# Designing a minibinder for the spore coat protein GerQ

The target is the Bacillus spore coat protein GerQ.

Target sequence: MQKNSYNDCNCSVQDFLCTNIGVQVTVVLTYVRDSSLGTQSYTGILTSAGTDYFTIEDPTSGKLYLLQRIYLDYIEFPNSQTINKPKWCC

Starting binder sequence: GAVRLFYEDENGNRPLGSAEVPASALPAEGEEKAVLARDRRDDLYYLFLLRRRNGRLEILRSYRFYASPQ

Backbone model:
């Protein structure tokens, strides 16, 4: 019998983002109510995370993007070795 | 495309949830990647740690997060 840790603890995506501030990510957002925006991709350093937002700094331009969590579909990490593991509720 | 990855119970016997992951986010042969993906059906996000070995995609570990704080 194989027993996993309790990975279904009551942790939020905000907790995960906060533990990964400083990591380079590619985030993909889908703006479901604005077809002219559609799906947008941002690559940069995760610099902050709040209840319903997060920020990305683009290392190429130096620009800071304020992004809404409600549109976040995917975060791609270039290397699983560079992420900080999520906090376990248990 | 995209593939659907499953978050399974602690024994691996049945799916507890799933999310689509774009093909571009999947690892190449011998690579390990992580992807966080949304399941719009139940306000959840899943983190999948992935490896491709011998052409086969493996889920090394998966985590589940609420989209909003409780």
């Amino acid at each position: 019998m194989q027993k996993n840790s309790y990975n279904d603890c009551n942790c939020s995506v905000q907790d995960f983002l906060c533990t990964n501030i400083g990591v380079q990510v590619t985030v993909v957002l889908t703006y479901v109510r604005d077809s002219s925006l559609g799906t947008q991709s941002y690559t940069g350093i995760l610099t902050s995370a709040g209840t319903d937002y997060f920020t990305i700094e683009d290392p190429t331009s130096g620009k800071l993007y304020l992004l809404q969590r409600i549109y976040l579909d995917y975060i791609e990490f270039p290397n699983s070795q560079t992420i900080n593991k999520p906090k376990w509720c248990c | 495309g995209a593939v659907r990855l499953f978050y399974e119970d602690e024994n691996g016997n049945r799916p507890l949830g799933s999310a689509e992951v774009p093909a571009s986010a999947l690892p190449a042969e011998g690579e390990e990647k992580a992807v966080l993906a949304r399941d719009r059906r139940d306000d959840l996000y899943y983190l999948f740690l992935l490896r491709r070995r011998n052409g086969r995609l493996e889920i090394l570990r998966s985590y589940r997060f609420y989209a909003s704080p409780q």

All structures and outcomes described here are computed predictions, and none has been measured in an experiment.

1. What does E10W/E31F do to the starting binder, the first baseline? The candidate is far less likely to bind, by the model, and is set aside. Originally, binder Glu10 only grazes target Lys3 and Asn4 from a loop, and binder Glu31 on strand 3 has no steady partner. With both made aromatic, the binder cannot be placed reliably, so the contacts do not explain the loss.

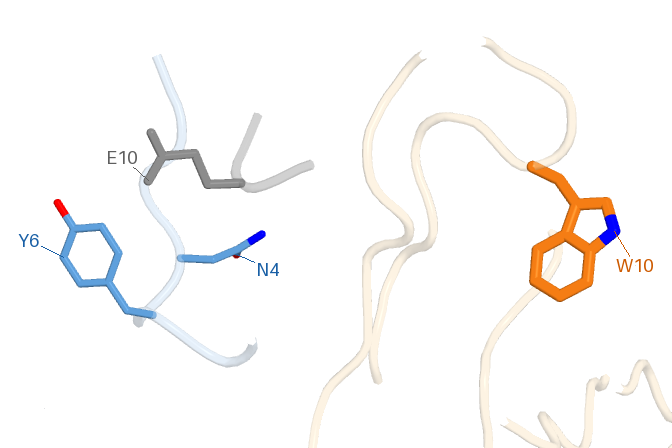
E10W laid onto the starting pose, with the old side chain in gray, the new one in orange, and target Asn4 and Tyr6 in blue. Throughout, dashed lines are the polar contacts of just the one model drawn; the text goes by what most predictions agree on, which may be fewer bonds.

2. How does E10Q/F65T fare? It ranks far lower, and the baseline stands. Binder Phe65, on strand 5, lies against target Cys11, Ser12, Val13 and Phe16, whereas the candidate has no dependable placement. A small, polar threonine probably covers this largely hydrophobic patch poorly, although the two substitutions are not tested separately.

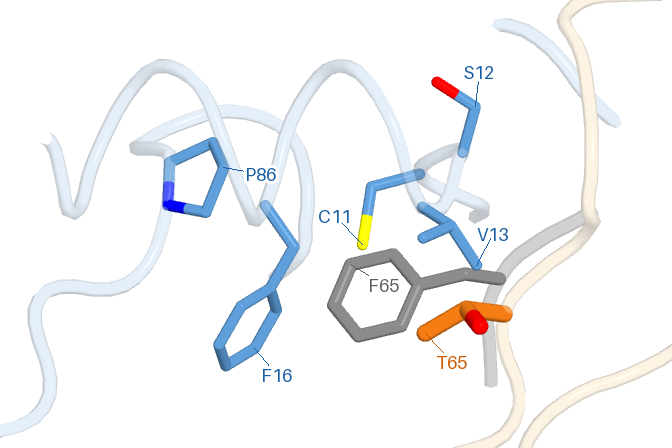
F65T with target Cys11, Ser12, Val13, Phe16 and Pro86.

3. What follows from the charge reversal R61E? It is predicted to be beneficial and joins the baseline. Binder Arg61 on strand 5 has no lasting contact, but Glu61 forms a salt bridge with target Lys85, which binder Leu49 now also meets. Replacing a positive charge with a negative one beside a lysine plausibly explains the gain.

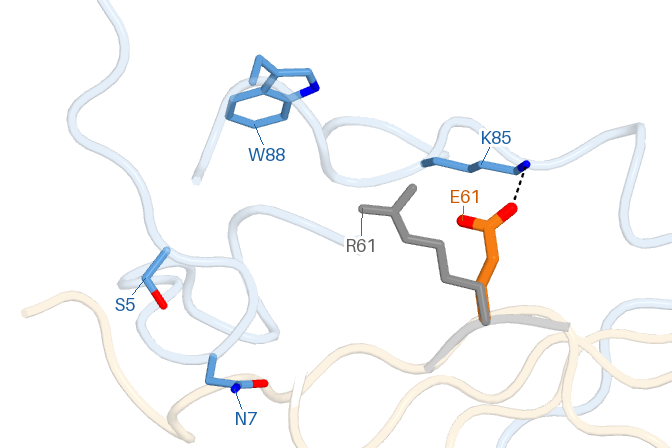
R61E with target Ser5, Asn7, Lys85 and Trp88.

4. What is the effect of L49Y? The candidate ranks about level with the baseline, so leucine stays. On strand 4, binder Tyr49 keeps the contact with target Lys85 and also reaches Ser80, while binder Leu47 loses target Ile83. These changes may offset each other.

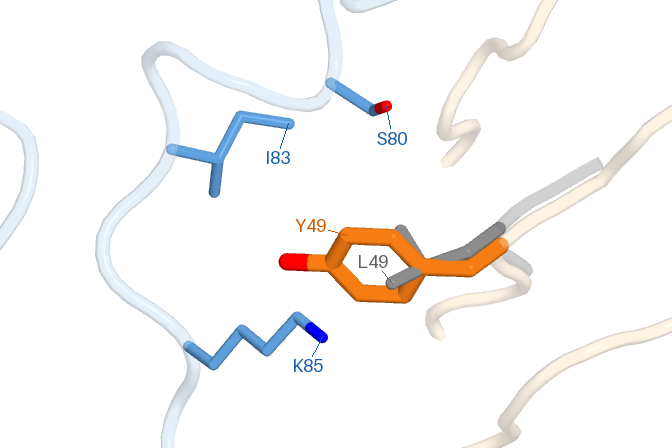
L49Y with target Ser80, Ile83 and Lys85.

5. How does A34M/F65H compare? It is expected to be a much weaker binder and is dropped. Binder Ala34 on strand 3 pairs its backbone with target Phe77; Met34 loses that pairing and touches target Ile83 instead. Binder His65 hydrogen-bonds to the backbone of target Cys11 and retains Phe16, but gives up Ser12, Val13 and Pro86. Either the broken pairing or the poorer hydrophobic cover could be responsible.

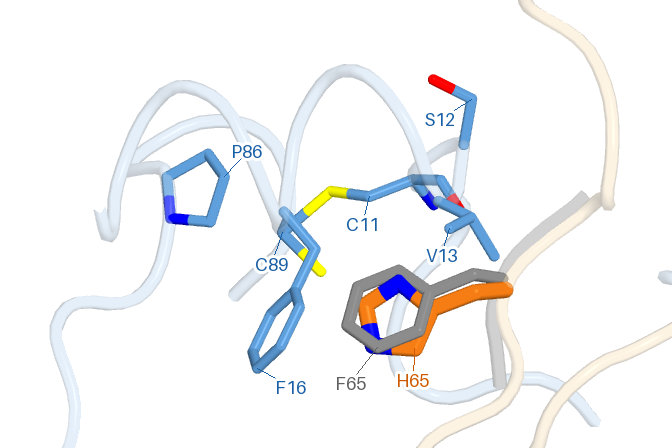
F65H with target Cys11, Ser12, Val13, Phe16 and Pro86.

6. What happens with Q70E, at the binder's C-terminus? The substitution is predicted to be neutral and is not kept. Binder Gln70 merely brushes target Asn10, and Glu70 finds no regular partner, so the added charge seems to have little to act on.

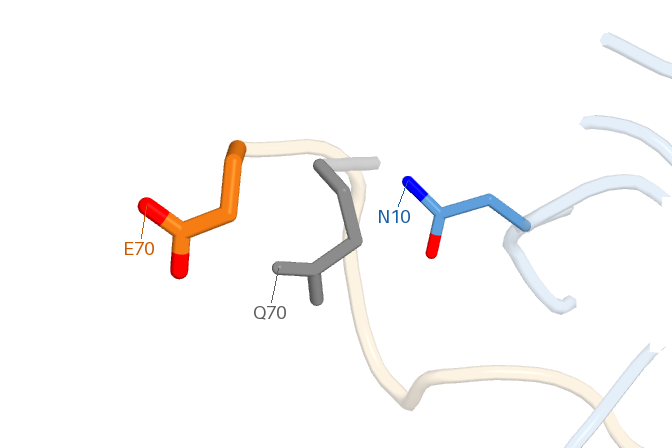
Q70E with target Asn10.

7. Where does Y7L rank? It comes out about even, leaving the baseline unchanged. Binder Tyr7 on strand 1 makes only glancing contact with target Tyr6 and Asn7, and leucine just skims Asn7. In this baseline the aromatic ring appears to contribute little.

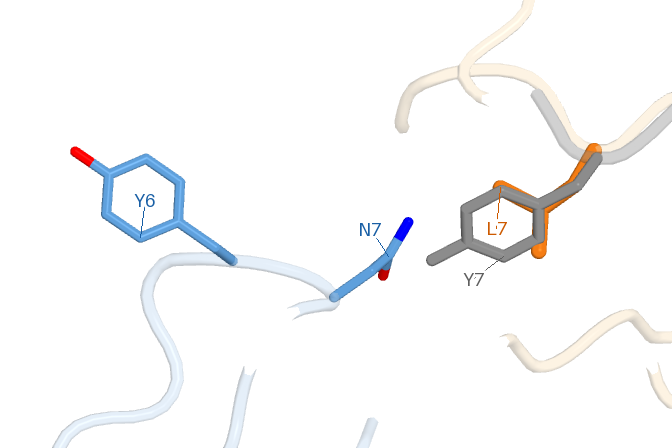
Y7L with target Tyr6 and Asn7.

8. What does K33M change? By the model, the candidate is about as likely to bind as the baseline, which keeps its lysine. Binder Lys33 on strand 3 sits loosely by target Glu76, Phe77, Pro78 and Ser80, and methionine retains faint contact with all but Glu76. With no firm salt bridge here, removing the charge apparently costs little.

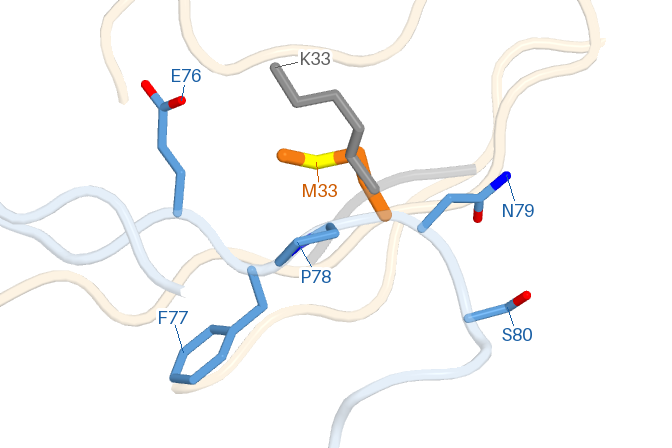
K33M with target Glu76, Phe77, Pro78 and Ser80.

9. What comes of E10N/Y66N? Predicted binding is essentially unchanged, and neither substitution is adopted. Binder Asn10 loses the contact that glutamate makes with target Tyr6. On strand 5, binder Asn66 loses tyrosine's contact with target Asn10 but preserves the backbone hydrogen bonds to target Cys11 and Val13. This suggests that position 66 works mainly through its backbone.

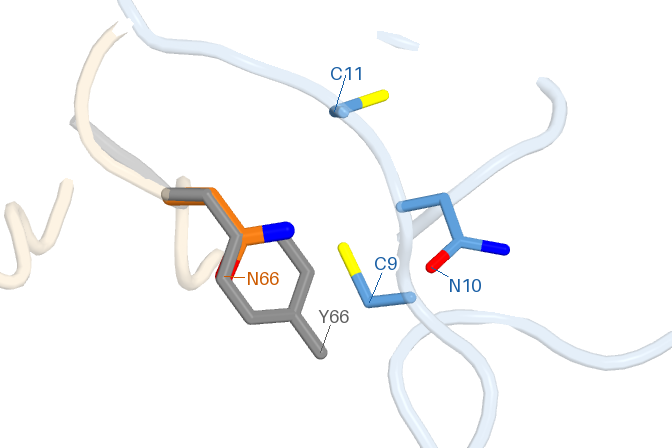
Y66N with target Cys9, Asn10 and Cys11.

10. How does the binder respond to A2R? It is predicted to bind more tightly, and this candidate becomes the baseline. Binder Ala2 on strand 1 has no consistent contact, whereas the long, positive Arg2 forms a salt bridge with target Asp73, which binder Arg40 gives up. Binder Val21 and Ala25 also settle against target Tyr74, and binder Lys33 against target Glu76. Since one salt bridge replaces another, the benefit may owe something to this added packing.

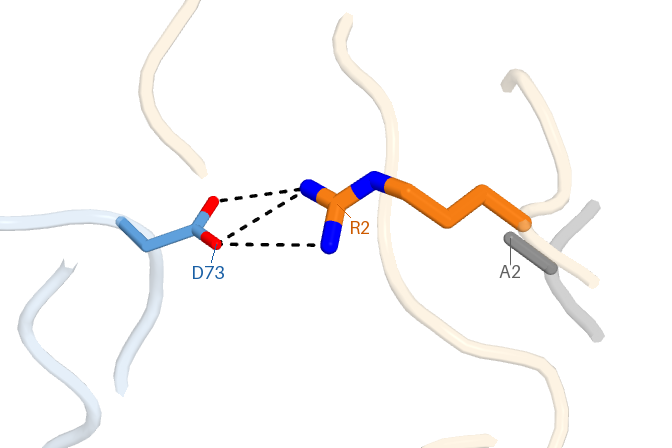
A2R with target Asp73.

11. What does Y45M/F65Y do? The pair is predicted to be deleterious, so the baseline holds. On strand 4, binder Met45 still meets target Val13 and Leu72 but lacks tyrosine's packing and hydrogen bond with Arg69. Binder Tyr65 keeps phenylalanine's contacts and adds a hydrogen bond to the backbone of target Pro86, while binder Val21 and Ala25 leave target Tyr74. The cost could come from losing a rigid ring at 45 or from putting a hydroxyl into hydrophobic surroundings at 65.

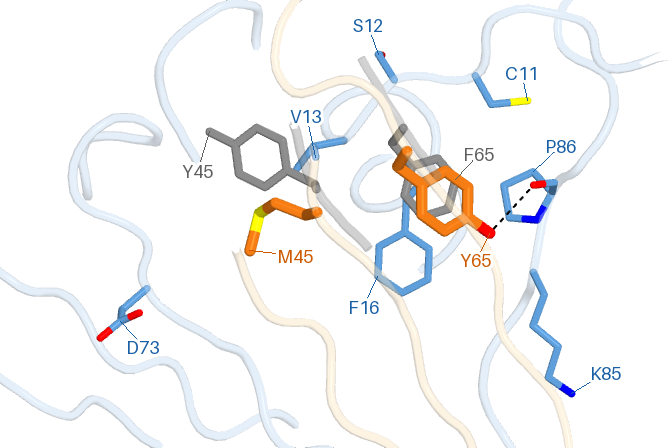
Y45M/F65Y with target Cys11, Val13, Phe16, Asp73 and Pro86.

12. How does A67I perform? It ranks alongside the baseline and is not carried forward. Binder Ala67, in a loop, lightly touches target Val13, Thr51 and Arg69. The larger isoleucine rests more fully on Arg69, but that contact brings no evident advantage.

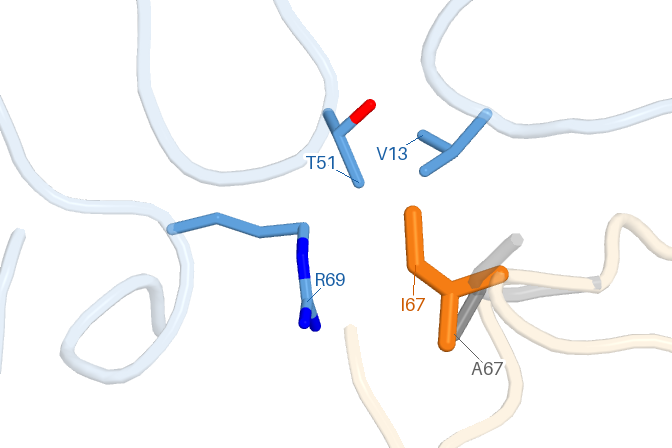
A67I with target Val13, Thr51 and Arg69.

13. What results from L16W? The predicted effect is neutral, and leucine remains. Binder Leu16 on strand 2 leans on target Tyr6, while the bulkier tryptophan holds no stable contact. That bit of packing therefore looks dispensable.

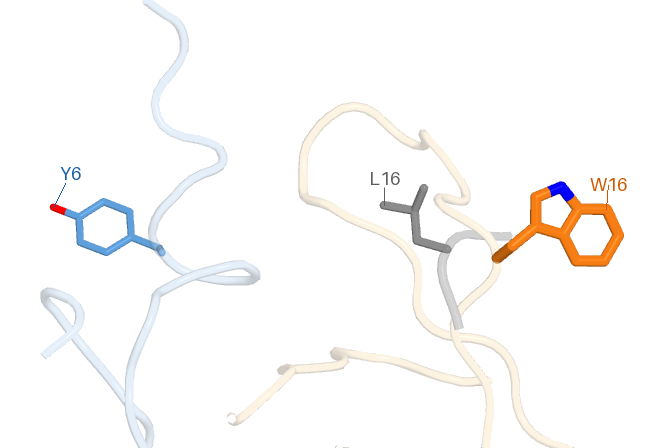
L16W with target Tyr6.

14. Where does D42R/Y45F stand? It is expected to be a stronger binder, and both substitutions enter the baseline. Binder loop position 42 has no steady target contact as either aspartate or arginine. Binder Phe45 keeps target Val13 and Leu72 and lets go of Arg69. Elsewhere, binder Leu36 gains target Val13, binder Tyr63 gains target Cys9, and binder Tyr7 hydrogen-bonds to target Asp8. The positive charges of binder Arg38 and target Arg69 are also no longer close. A plain aromatic ring may suit this hydrophobic spot better than tyrosine or flexible methionine, but the charge change at 42 could contribute too.

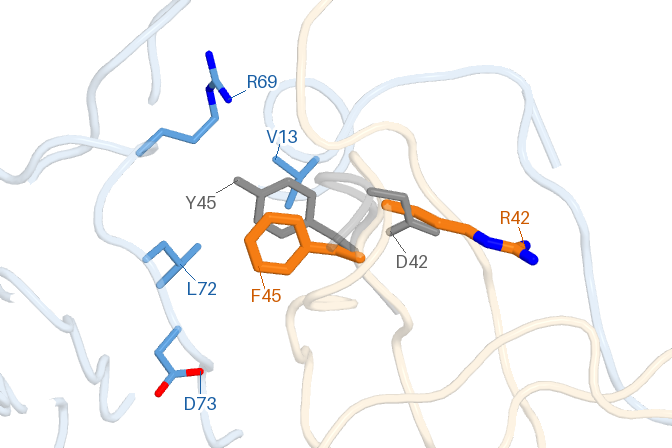
D42R/Y45F with target Val13, Arg69, Leu72 and Asp73.

15. What is the outcome of L47E/F65I? The candidate is predicted to bind far more weakly and is discarded. Binder Leu47 on strand 4 nestles among target Phe16, Phe77 and Ile83; glutamate loses Phe77 and brings a charge into nonpolar surroundings. Binder Ile65 remains hydrophobic but no longer reaches target Cys9 or Pro86. Burying a charge and removing the ring are both plausible causes.

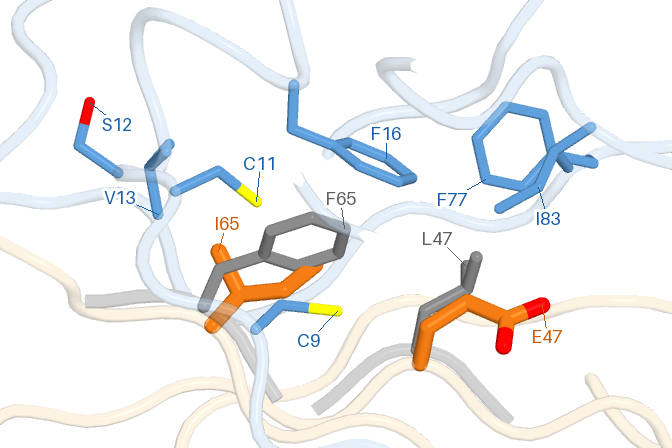
L47E/F65I with target Cys9, Val13, Phe16, Phe77 and Ile83.

16. How does K33R/A34Y turn out? It ranks about the same, and the baseline is retained. Binder Arg33 preserves the salt bridge that Lys33 now makes with target Glu76 and adds a hydrogen bond to target Asn79. Binder Tyr34 keeps the backbone pairing with target Phe77, touches Ile83 and hydrogen-bonds to Lys85. However, binder Val35 loses target Tyr74, and binder Leu47 loses target Phe77. A large residue at 34 thus seems tolerable when the pairing survives.

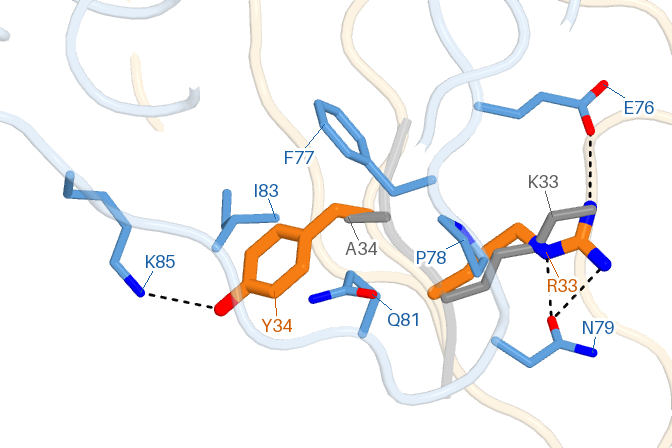
K33R/A34Y with target Glu76, Phe77, Asn79, Ile83 and Lys85.

The best design overall is candidate 14, which carries A2R/D42R/Y45F/R61E. It ranks far higher than the start, and its interface is predicted with confidence.

Final binder sequence: GRVRLFYEDENGNRPLGSAEVPASALPAEGEEKAVLARDRRRDLFYLFLLRRRNGRLEILESYRFYASPQ

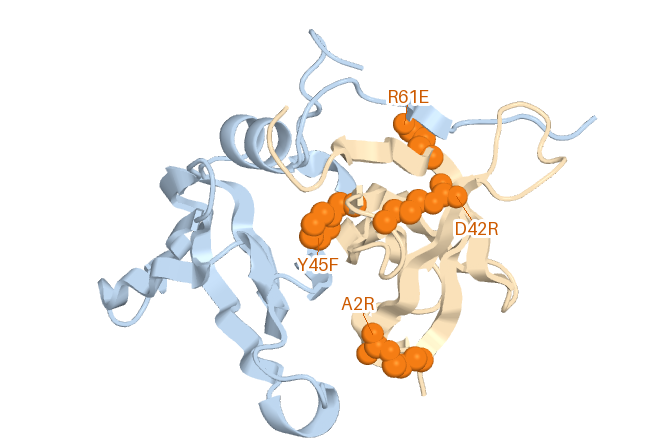
The whole final complex, with the target in pale blue, the binder in pale orange, and side chains that differ from the start as orange spheres.

Against GerQ, the predictions favor backbone pairing along two binder strands. Binder Ala34, Leu36 and Arg38 pair with target Phe77, Ile75 and Asp73, while binder Ser62, Arg64 and Tyr66 follow the target from Ser5 to Val13. They also favor hydrophobic cover for target Val13, Phe16, Leu72, Phe77 and Ile83, supplied by leucines at binder positions 36 and 47 and phenylalanines at 45 and 65.

Around this core, complementary charges appear preferred. Glu61 and Arg2 in the binder each raise the ranking when introduced, although their salt bridges to target Lys85 and Asp73 are not among the final design's contacts. There, the salt bridges join binder Lys33 to target Glu76 and binder Arg64 to target Asp8. The substitutions tried at binder positions 7, 16, 33, 49, 66, 67 and 70 make little predicted difference.

The predictions argue against replacing binder Phe65, placing a charge at 47, disturbing the backbone pairing at 34, or putting bulky aromatics at both 10 and 31. Each warning rests on paired substitutions, but the one for Phe65 has the most support, since every candidate that changes it ranks lower.